Researcher: The target is a molybdate transport system regulatory protein from Bacteroidota.

Its sequence: MKKSTVKLKSKLWIEINGIKCFGPGPCTLLELIEETGSISQAAKKMNMSYKKAWEIVSRLNDVTGHQFVLSNTGGEHGGGSHISDKAKEMIRNYQHLQERLQGFLEREEGFIDI

The starting antibody Fv, numbered sequentially along each chain: VH: QVQLQESGPGLVKPSETLSLTCTVSGGSISRKVLLWGWIRQPPGKGLEWIGSILHDRFAEYNPSLKSRVTISVDTSKNQFSLKMNSMTAADTAVYYCARQSLRYDREGRIAPSFTLDYWGQGTLVTVSS VL: QSALTQPPSVSGAPGQRVAISCTGSSATIGEENPVHWYQQLPRTAPKLLIYGNNQRPSGVPDRFSGSQSGTSASLVITGLQPEDEADYFCQSDDDSLIADVFGTGTKVTVL

The two are predicted to dock like this:
């Protein structure tokens, strides 16, 4: 006799002053910018346009008042980009919260008995 | 003030390659956070984005055209260019070059987004035997 | 088929209100995909009219307004003027195609 398997799913995002600015997409984008050194390459890896990647970064900067992506030495002609310490902190905090949320949801899956 | 001007042939034979150049004046093509795009409009029809390029030669293309389109940039001449292979009558259109720049909602209620804020005058390209 | 659909035409008398819809999908219109509008006067290049769903660039009259709800957007012209007779195009990013997309276009006729 087959039994139903219940999985609880969630979406976690961060709003600052009522403005949605951080979640799984922005988190992955920042990690890939650090890994590749390039916003365009990070966007490509995510199947995301360059414009969308810059819009995400720009909204984070505006809402928080911090720069999340910085230019490497060489600037727009040679270097590339990396993420700031504020960005690394946000990634760490978001991932920590996501892990705790997932753990809570897994403990509560028996609540939905079908 | 930024101005864009298309140049190139007005007539192309079927199966041949279209080559257009956009000359930018009143601003530098090398600025970060700017994209340089090509858009076309068949006579009496709507607008179709062809592709866009950054100053560092990273380009994005309309998937329906990607196999036959190349966009390039020449920062020393402050120009960017379009090549489109295997032209057919369906490619007859006015071709525009344009700048895309990031614009903000001052109140922060929506994501900032790129818009096509400066356009060239357009150049008609006819594909005819 | 187009990712953004507009009515082919709308008309109104001077002084009236007209509205132009732009219908998309979750990949083209939503919280993460603001809609922009372009006005194309006869035999001219398009010109940015509305950006970010509802923002007007400098020089655009306040009789032009935009809105977005769900997967649709709307451009409204109040106090319709003869010089508003033009083609109007919505535009956004299509996340599924990873491409800029324009709406099918709407001709506004002033009667």
């Amino acid at each position: 006799m087959k039994k139903s398997t219940v999985k609880l799913k969630s979406k976690l995002w961060i709003e600052i002053n009522g403005i949605k600015c951080f979640g799984p997409g922005p988190c992955t984008l920042l990690e890939l910018i650090e890994e590749t050194g390039s916003i365009s390459q990070a966007a490509k890896k995510m199947n995301m346009s360059y414009k969308k990647a810059w819009e995400i970064v720009s909204r984070l900067n505006d809402v928080t008042g911090h720069q999340f992506v910085l230019s490497n030495t060489g600037g727009e002609h040679g270097g590339g980009s990396h993420i700031s310490d504020k960005a690394k902190e946000m990634i760490r905090n978001y991932q920590h919260l996501q892990e705790r949320l997932q753990g809570f949801l897994e403990r509560e899956e028996g609540f939905i008995d079908i | 003030q930024v101005q864009l001007q298309e140049s190139g042939p007005g007539l192309v034979k079927p199966s041949e390659t279209l080559s257009l150049t956009c000359t930018v004046s009143g601003g530098s093509i090398s600025r970060k956070v700017l994209l340089w795009g090509w858009i076309r409009q068949p006579p009496g029809k709507g607008l179709e984005w062809i592709g866009s390029i950054l100053h560092d030669r990273f380009a994005e293309y309309n998937p329906s055209l990607k196999s036959r389109v190349t966009i390039s940039v020449d920062t020393s001449k402050n120009q960017f260019s379009l090549k489109m292979n295997s032209m057919t009558a369906a490619d007859t259109a006015v071709y525009y070059c344009a700048r895309q720049s990031l614009r903000y909602d001052r109140e922060g209620r929506i994501a900032p987004s790129f818009t096509l804020d400066y356009w060239g005058q357009g150049t008609l390209v006819t594909v005819s035997s | 088929q187009s990712a953004l659909t507009q009515p082919p035409s709308v008309s109104g008398a001077p002084g009236q209100r007209v509205a132009i819809s732009c219908t998309g999908s979750s990949a083209t219109i939503g919280e993460e995909n603001p809609v922009h509008w372009y006005q194309q006067l006869p035999r001219t290049a398009p010109k940015l009219l509305i950006y970010g769903n509802n923002q007007r660039p400098s020089g655009v009259p306040d009789r032009f307004s935009g809105s977005q709800s769900g997967t649709s957007a709307s451009l409204v012209i109040t106090g319709l003027q003869p010089e508003d007779e033009a083609d109007y195009f919505c535009q956004s990013d299509d996340d599924s195609l990873i491409a800029d997309v324009f709406g099918t276009g709407t001709k506004v006729t002033v009667l």

Modeller: All structures and binding effects here come from computation, not measurement.

Researcher: How do heavy-chain Leu54Gly, Tyr104Phe and Phe114Gly together change binding?

Modeller: They are predicted to erode it severely. In the starting design, Leu54 rests on target Tyr50, Tyr104 hydrogen-bonds to target Ser58 and lies against Asp62, and Phe114 covers target Lys51, Trp54 and Glu55. The variant has no reliable pose. The glycines remove much nonpolar surface, a plausible cause, though the mutations cannot be judged separately.

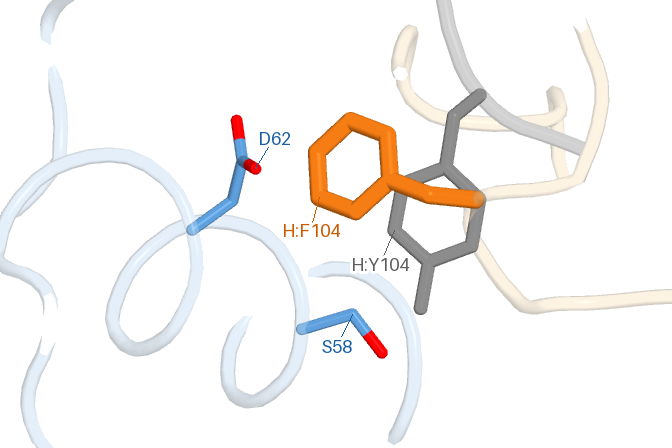
Heavy-chain Tyr104Phe, with the old side chain in gray, the new one in orange, and target Ser58 and Asp62 in blue. The close-ups each come from a single predicted structure, whose polar contacts are dashed; the text goes by what most predictions agree on, which may be fewer bonds.

Researcher: Does heavy-chain Gln100Gly bind more tightly than the starting design?

Modeller: No, predicted binding is essentially unchanged. Gln100 only grazes target Lys51, and glycine makes no lasting contact. The pose shifts: heavy-chain His55 gains contacts with target Tyr50 and Trp54, while heavy-chain Lys32, Leu35 and Pro112 each give up a contact. These changes may cancel out.

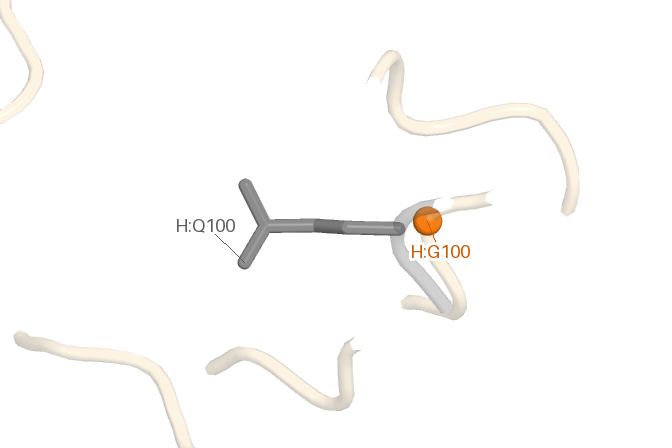
Heavy-chain Gln100Gly, with the old binder laid onto the new pose and no target residue near enough to draw.

Researcher: Would heavy-chain Phe58Ile, Tyr104Phe and Arg109Tyr compromise the hold on the target?

Modeller: Yes, the prediction is a weaker hold. Phe58 normally lies against target Ser40, while Arg109 has no stable partner. Losing the ring at 58 or the hydroxyl that links Tyr104 to target Ser58 could matter, but the new pose is too uncertain to tell.

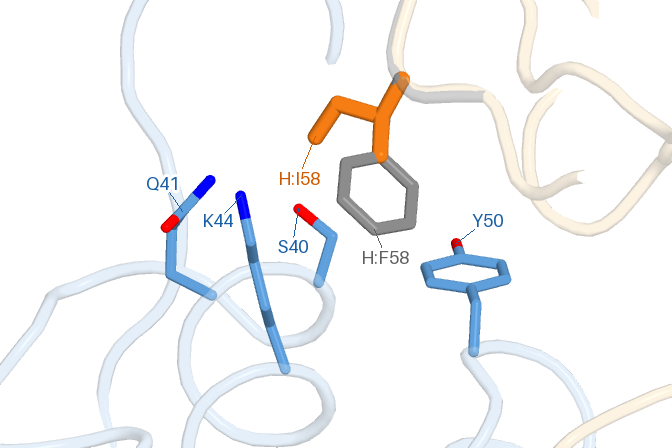
Heavy-chain Phe58Ile, laid onto the earlier pose, with target Ser40, Gln41, Lys44 and Tyr50.

Researcher: What is your verdict on heavy-chain Glu60Trp with light-chain Glu32Asp: help, hindrance or neither?

Modeller: A large predicted hindrance, with no dependable pose. Heavy-chain Glu60 sits against target Ser49 and hydrogen-bonds to the Tyr50 backbone, and light-chain Glu32 bonds to target Lys52 through its own backbone. A bulky tryptophan may not fit that polar spot, though the aspartate could contribute too.

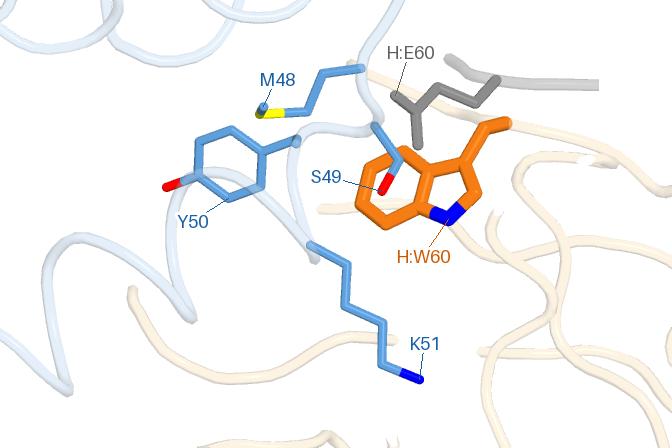
Heavy-chain Glu60Trp beside target Met48, Ser49, Tyr50 and Lys51.

Researcher: Consider heavy-chain Phe58Trp with Phe114Val. Do they raise, lower or preserve binding?

Modeller: They lower it in the model, and the binder cannot be placed with confidence. Valine is probably too short to span target Lys51, Trp54 and Glu55 as Phe114 does, and tryptophan may crowd target Ser40. Either could be responsible.

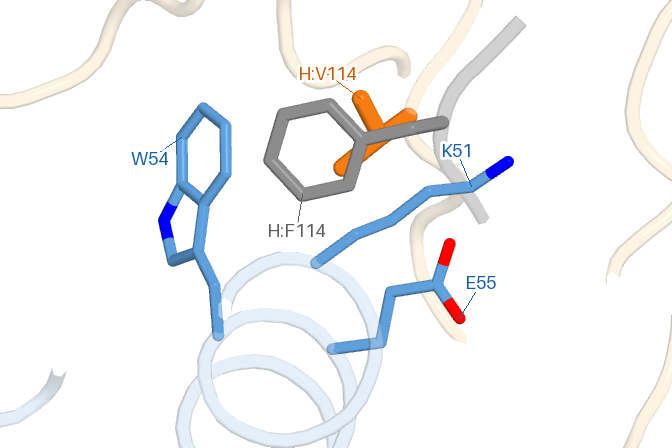
Heavy-chain Phe114Val beside target Lys51, Trp54 and Glu55.

Researcher: Does heavy-chain Tyr104Met make a better or a worse binder?

Modeller: Neither; the prediction stays comparable. Methionine still lies against target Asp62 but loses the hydrogen bond to Ser58, which suggests that bond is dispensable.

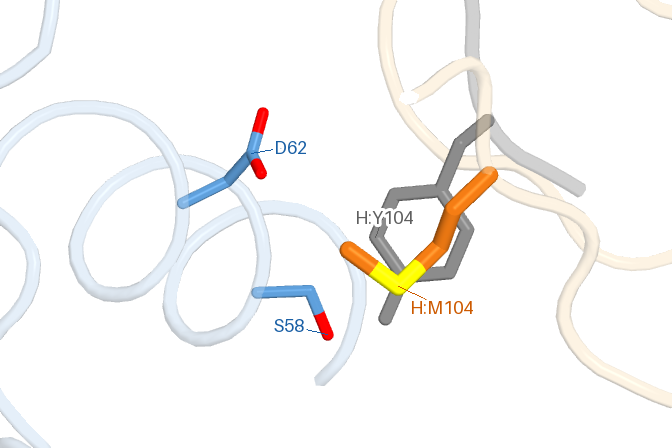
Heavy-chain Tyr104Met beside target Ser58 and Asp62.

Researcher: What do heavy-chain Ile110Val and light-chain Asp93Glu do to binding?

Modeller: They are expected to leave it as is. Valine loses the faint contact of Ile110 with target Arg59. The longer acid at light-chain 93 trades a salt bridge with target Lys51 for a hydrogen bond to Ser49, and remains near the like-charged Glu55. It looks like an even exchange, perhaps because light-chain Asp100 also pairs with Lys51.

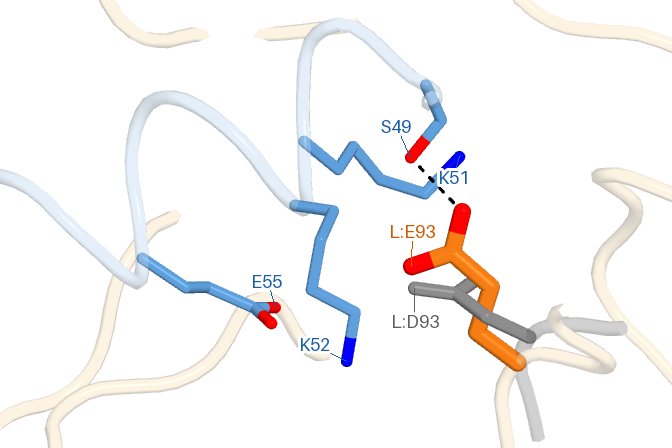
Light-chain Asp93Glu among target Ser49, Lys51, Lys52 and Glu55.

Researcher: Is binding any tighter with heavy-chain Arg31Lys?

Modeller: No, it is computed to be about the same. Arg31 merely brushes target Glu76, and lysine keeps the charge without finding a partner. Heavy-chain Ala111 picks up contact with target Arg59, to no evident benefit.

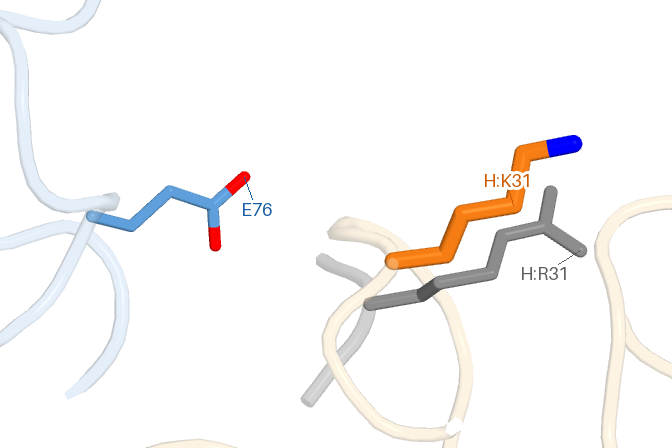
Heavy-chain Arg31Lys near target Glu76.

Researcher: Is heavy-chain Ala111Trp likely to loosen the hold?

Modeller: Unlikely; the modelled hold tightens. Ala111, in the third heavy-chain binding loop, has no consistent contact in the starting design. Tryptophan lies along target Glu55, Ile56 and Arg59 and hydrogen-bonds to Glu55, which heavy-chain Pro112 now touches too. Covering this stretch of helix apparently outweighs losing the backbone bond from heavy-chain Phe114 to Glu55. This replaces the starting design as the best design so far.

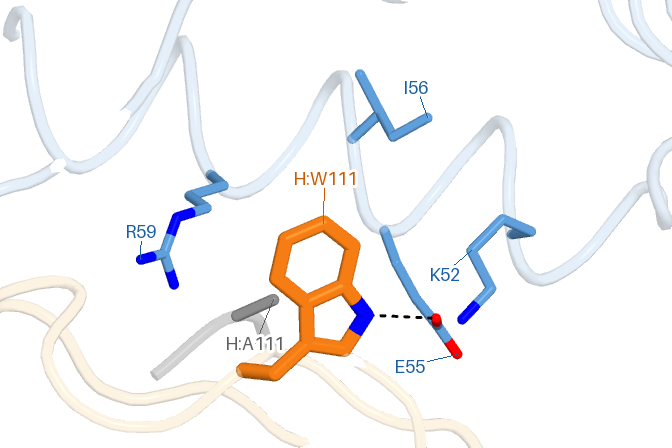
Heavy-chain Ala111Trp with target Lys52, Glu55, Ile56 and Arg59.

Researcher: With Trp111 in place, is heavy-chain Phe58Tyr a help or a hindrance?

Modeller: Neither, really, by the prediction. Phenylalanine here touches target Ser40 and Tyr50. Tyrosine keeps only the Ser40 contact, and its hydroxyl makes no hydrogen bond. The mutation is not kept at this step.

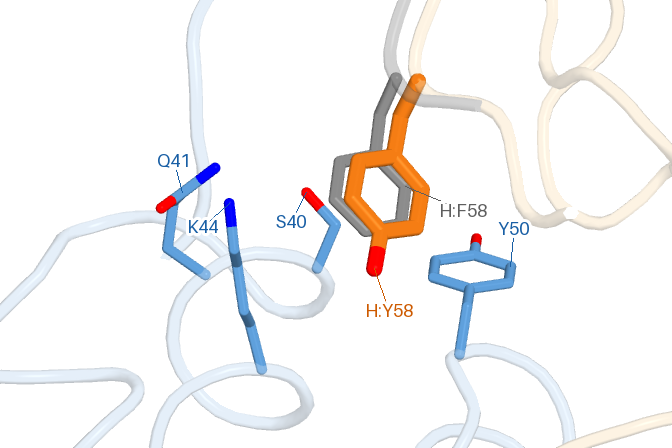
Heavy-chain Phe58Tyr with target Ser40, Gln41, Lys44 and Tyr50.

Researcher: Take light-chain Glu32Asp with Ser96Glu. Does binding rise, fall or hold?

Modeller: Predicted binding falls. Asp32 keeps the backbone bond to target Lys52, and position 96 finds no partner with either residue. Elsewhere, light-chain Asp95 loses its salt bridge to Lys52 and heavy-chain Pro112 leaves target Glu55, although heavy-chain Phe114 regains its backbone bond. The lost salt bridge may be the main cost.

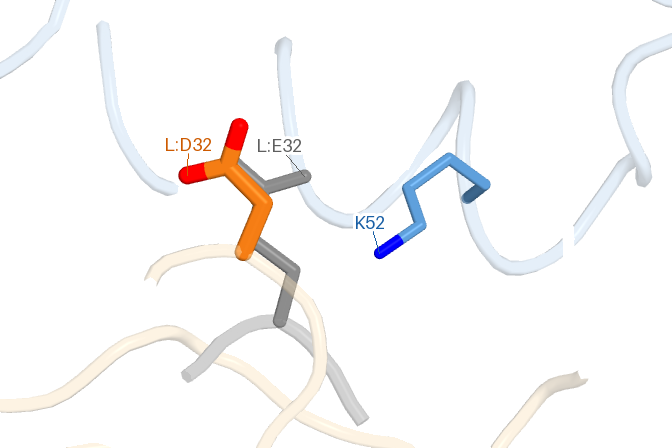
Light-chain Glu32Asp beside target Lys52.

Researcher: Is the binder better or worse with heavy-chain Asp105Phe and Pro112Arg?

Modeller: Worse, as modelled. Phe105 loses the marginal contact of Asp105 with target Asp62. Pro112 lies on target Glu55, Ser58 and Arg59, whereas arginine keeps Ser58 and forms a salt bridge with Asp62. Heavy-chain Ser113 gains a bond to Glu55, and light-chain Glu32 pairs with Arg59. However, heavy-chain Trp111 comes off Glu55, and heavy-chain Gly108 loses its backbone bond to Arg59. The new charge pairs seem not to repay the overall disturbance.

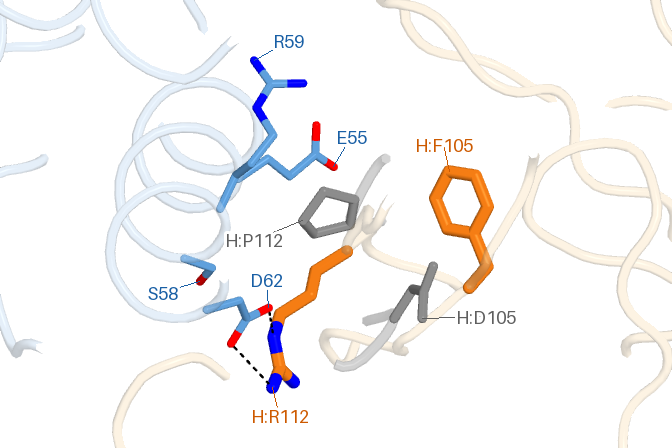
Heavy-chain Pro112Arg and Asp105Phe with target Glu55, Ser58, Arg59 and Asp62.

Researcher: How does binding respond to heavy-chain Phe58Tyr, Gln100His and Pro112Val?

Modeller: It stays level in the prediction. Tyr58 touches only target Ser40, His100 settles against target Lys51, and Val112 keeps Ser58 and Arg59 but not Glu55. The heavy-chain Trp111 and Gly108 losses recur, as do the gains at heavy-chain Ser113 and light-chain Glu32, so those losses alone cannot explain the previous step. The His100 contact and a restored bond from the heavy-chain Phe114 backbone to Glu55 may compensate here.

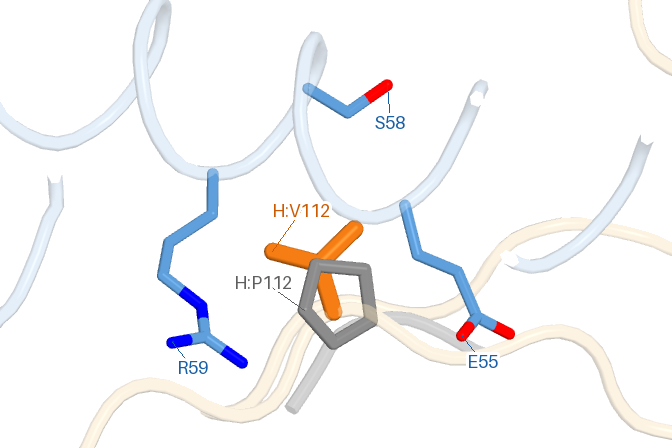
Heavy-chain Pro112Val with target Glu55, Ser58 and Arg59.

Researcher: Does heavy-chain Phe58Tyr with Tyr104Lys bind more tightly than the best design so far?

Modeller: Yes, it is predicted to. Where Tyr104 simply rests against target Asp62, lysine keeps that contact and adds a salt bridge. Tyr58 retains target Ser40 and Tyr50, and heavy-chain Phe114 recovers its backbone bond to Glu55. Since Phe58Tyr alone is neutral, the positive charge facing Asp62 is the likelier source of the gain. Both mutations join Trp111 in the best design so far.

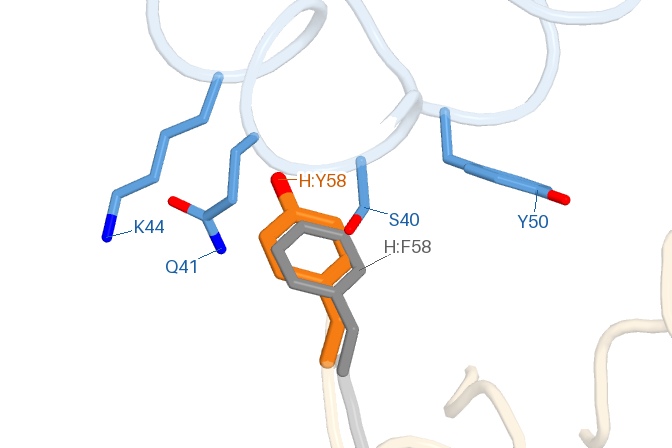
Heavy-chain Phe58Tyr with target Ser40, Gln41, Lys44 and Tyr50.

Researcher: Would heavy-chain Tyr58Phe with light-chain Asn33Phe and Ile98Thr weaken the hold?

Modeller: Yes, that is the expected effect. Phe58 keeps its contacts and adds target Lys44, while light-chain 33 only skims target Lys52 either way. Light-chain Ile98 covers the target loop at Asn47, Met48 and Ser49, but the smaller, polar threonine reaches only Ser49. That lost packing is a plausible cause, though heavy-chain Phe114 also loses its backbone bond to Glu55.

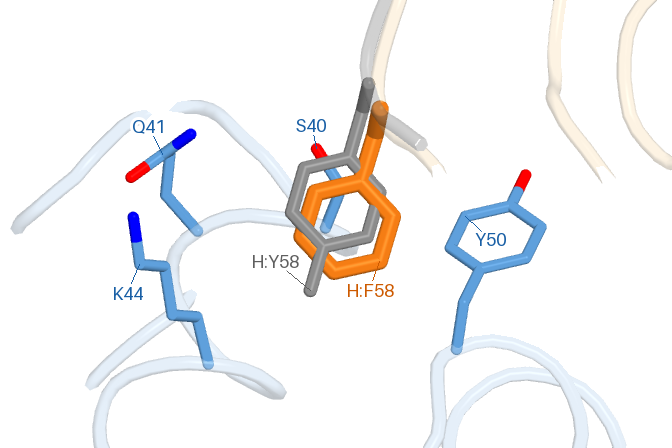
Heavy-chain Tyr58Phe with target Ser40, Gln41, Lys44 and Tyr50.

Researcher: And your verdict on light-chain Pro34Tyr?

Modeller: A hindrance, according to the model. Neither residue makes lasting contact with the target, so the effect is presumably indirect, perhaps through the loop shape that proline restrains. Light-chain Glu32 gains a salt bridge to target Lys20, but heavy-chain Trp111 loses its hydrogen bond to Glu55, and heavy-chain Pro112 leaves that residue too.

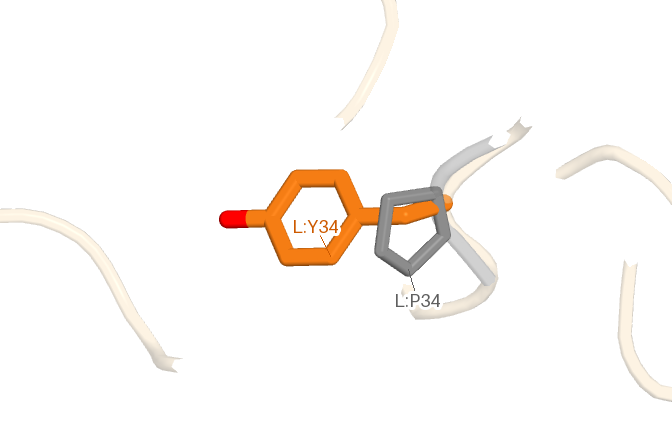
Light-chain Pro34Tyr, with no target residue near enough to draw.

Researcher: Consider heavy-chain Lys32Gly, Trp111Ala and Pro112Val. Is binding raised, lowered or preserved?

Modeller: Raised, in the prediction, and all three are kept. Gly32 gives up the hydrogen bond to target Ser71, and the tryptophan's contacts disappear. Instead, Ala111 touches target Ser58 and bonds through its backbone to Arg59 and Asp62. Val112 trades proline's packing for a backbone bond to Arg59. Heavy-chain Ile110 now lies against target Ile19, Asp62 and Val63, while heavy-chain Lys104 loses its packing on Asp62 but keeps the salt bridge. Removing the bulky ring and rigid proline may let the loop settle differently, though no single mutation can take the credit.

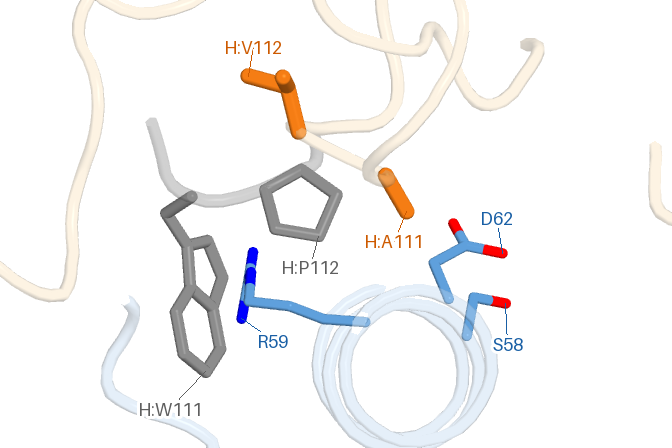
Heavy-chain Trp111Ala and Pro112Val, with the old binder laid onto the new pose, beside target Ser58, Arg59 and Asp62.

Researcher: Which design is best overall?

Modeller: That one, carrying heavy-chain Lys32Gly, Phe58Tyr, Tyr104Lys and Pro112Val, with 111 back to alanine. It has a confident modelled interface and is predicted to bind far better than the starting design.

Its sequence: VH: QVQLQESGPGLVKPSETLSLTCTVSGGSISRGVLLWGWIRQPPGKGLEWIGSILHDRYAEYNPSLKSRVTISVDTSKNQFSLKMNSMTAADTAVYYCARQSLRKDREGRIAVSFTLDYWGQGTLVTVSS VL: QSALTQPPSVSGAPGQRVAISCTGSSATIGEENPVHWYQQLPRTAPKLLIYGNNQRPSGVPDRFSGSQSGTSASLVITGLQPEDEADYFCQSDDDSLIADVFGTGTKVTVL

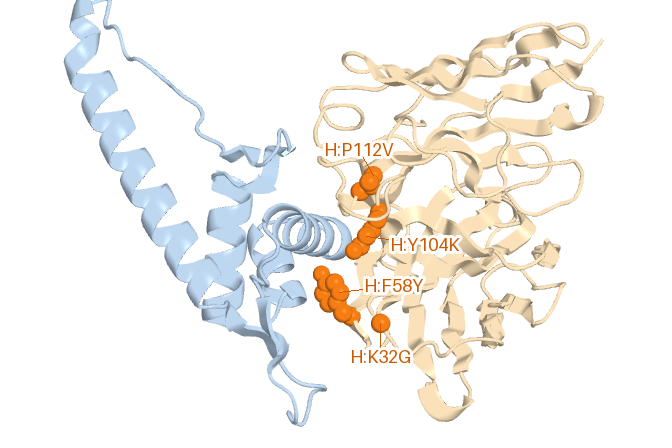
The final complex, with the target pale blue, the binder pale orange, and side chains that differ from the start as orange spheres.

Researcher: What does this target want from a binder?

Modeller: The predictions favor nonpolar cover for the helix around target Tyr50, Lys51 and Trp54, supplied by heavy-chain Val33, Leu35, Leu54 and the ring of Phe114. Heavy-chain 58 suits phenylalanine or tyrosine near target Ser40. At the target's Asn47 to Ser49 loop, they favor hydrophobic light-chain Ile98, with heavy-chain Glu60 bonding to the adjoining Tyr50 backbone.

They also favor matched charges: light-chain Asp93 and Asp100 for target Lys51, light-chain Asp95 for Lys52, light-chain Glu32 for Lys20, and heavy-chain Lys104 for Asp62. Heavy-chain 111 can use tryptophan to cover the helix, but the best design has alanine and valine at 111 and 112, bonding through the backbone, with Ile110 reaching target Ile19 and Val63.

They argue against replacing light-chain Pro34 with tyrosine. More tentatively, since these mutations come in combinations, they disfavor shrinking heavy-chain Leu54, Phe114 or light-chain Ile98, and placing tryptophan at heavy-chain 60 or arginine at 112. A new salt bridge is no guarantee of better predicted binding when neighboring contacts are lost.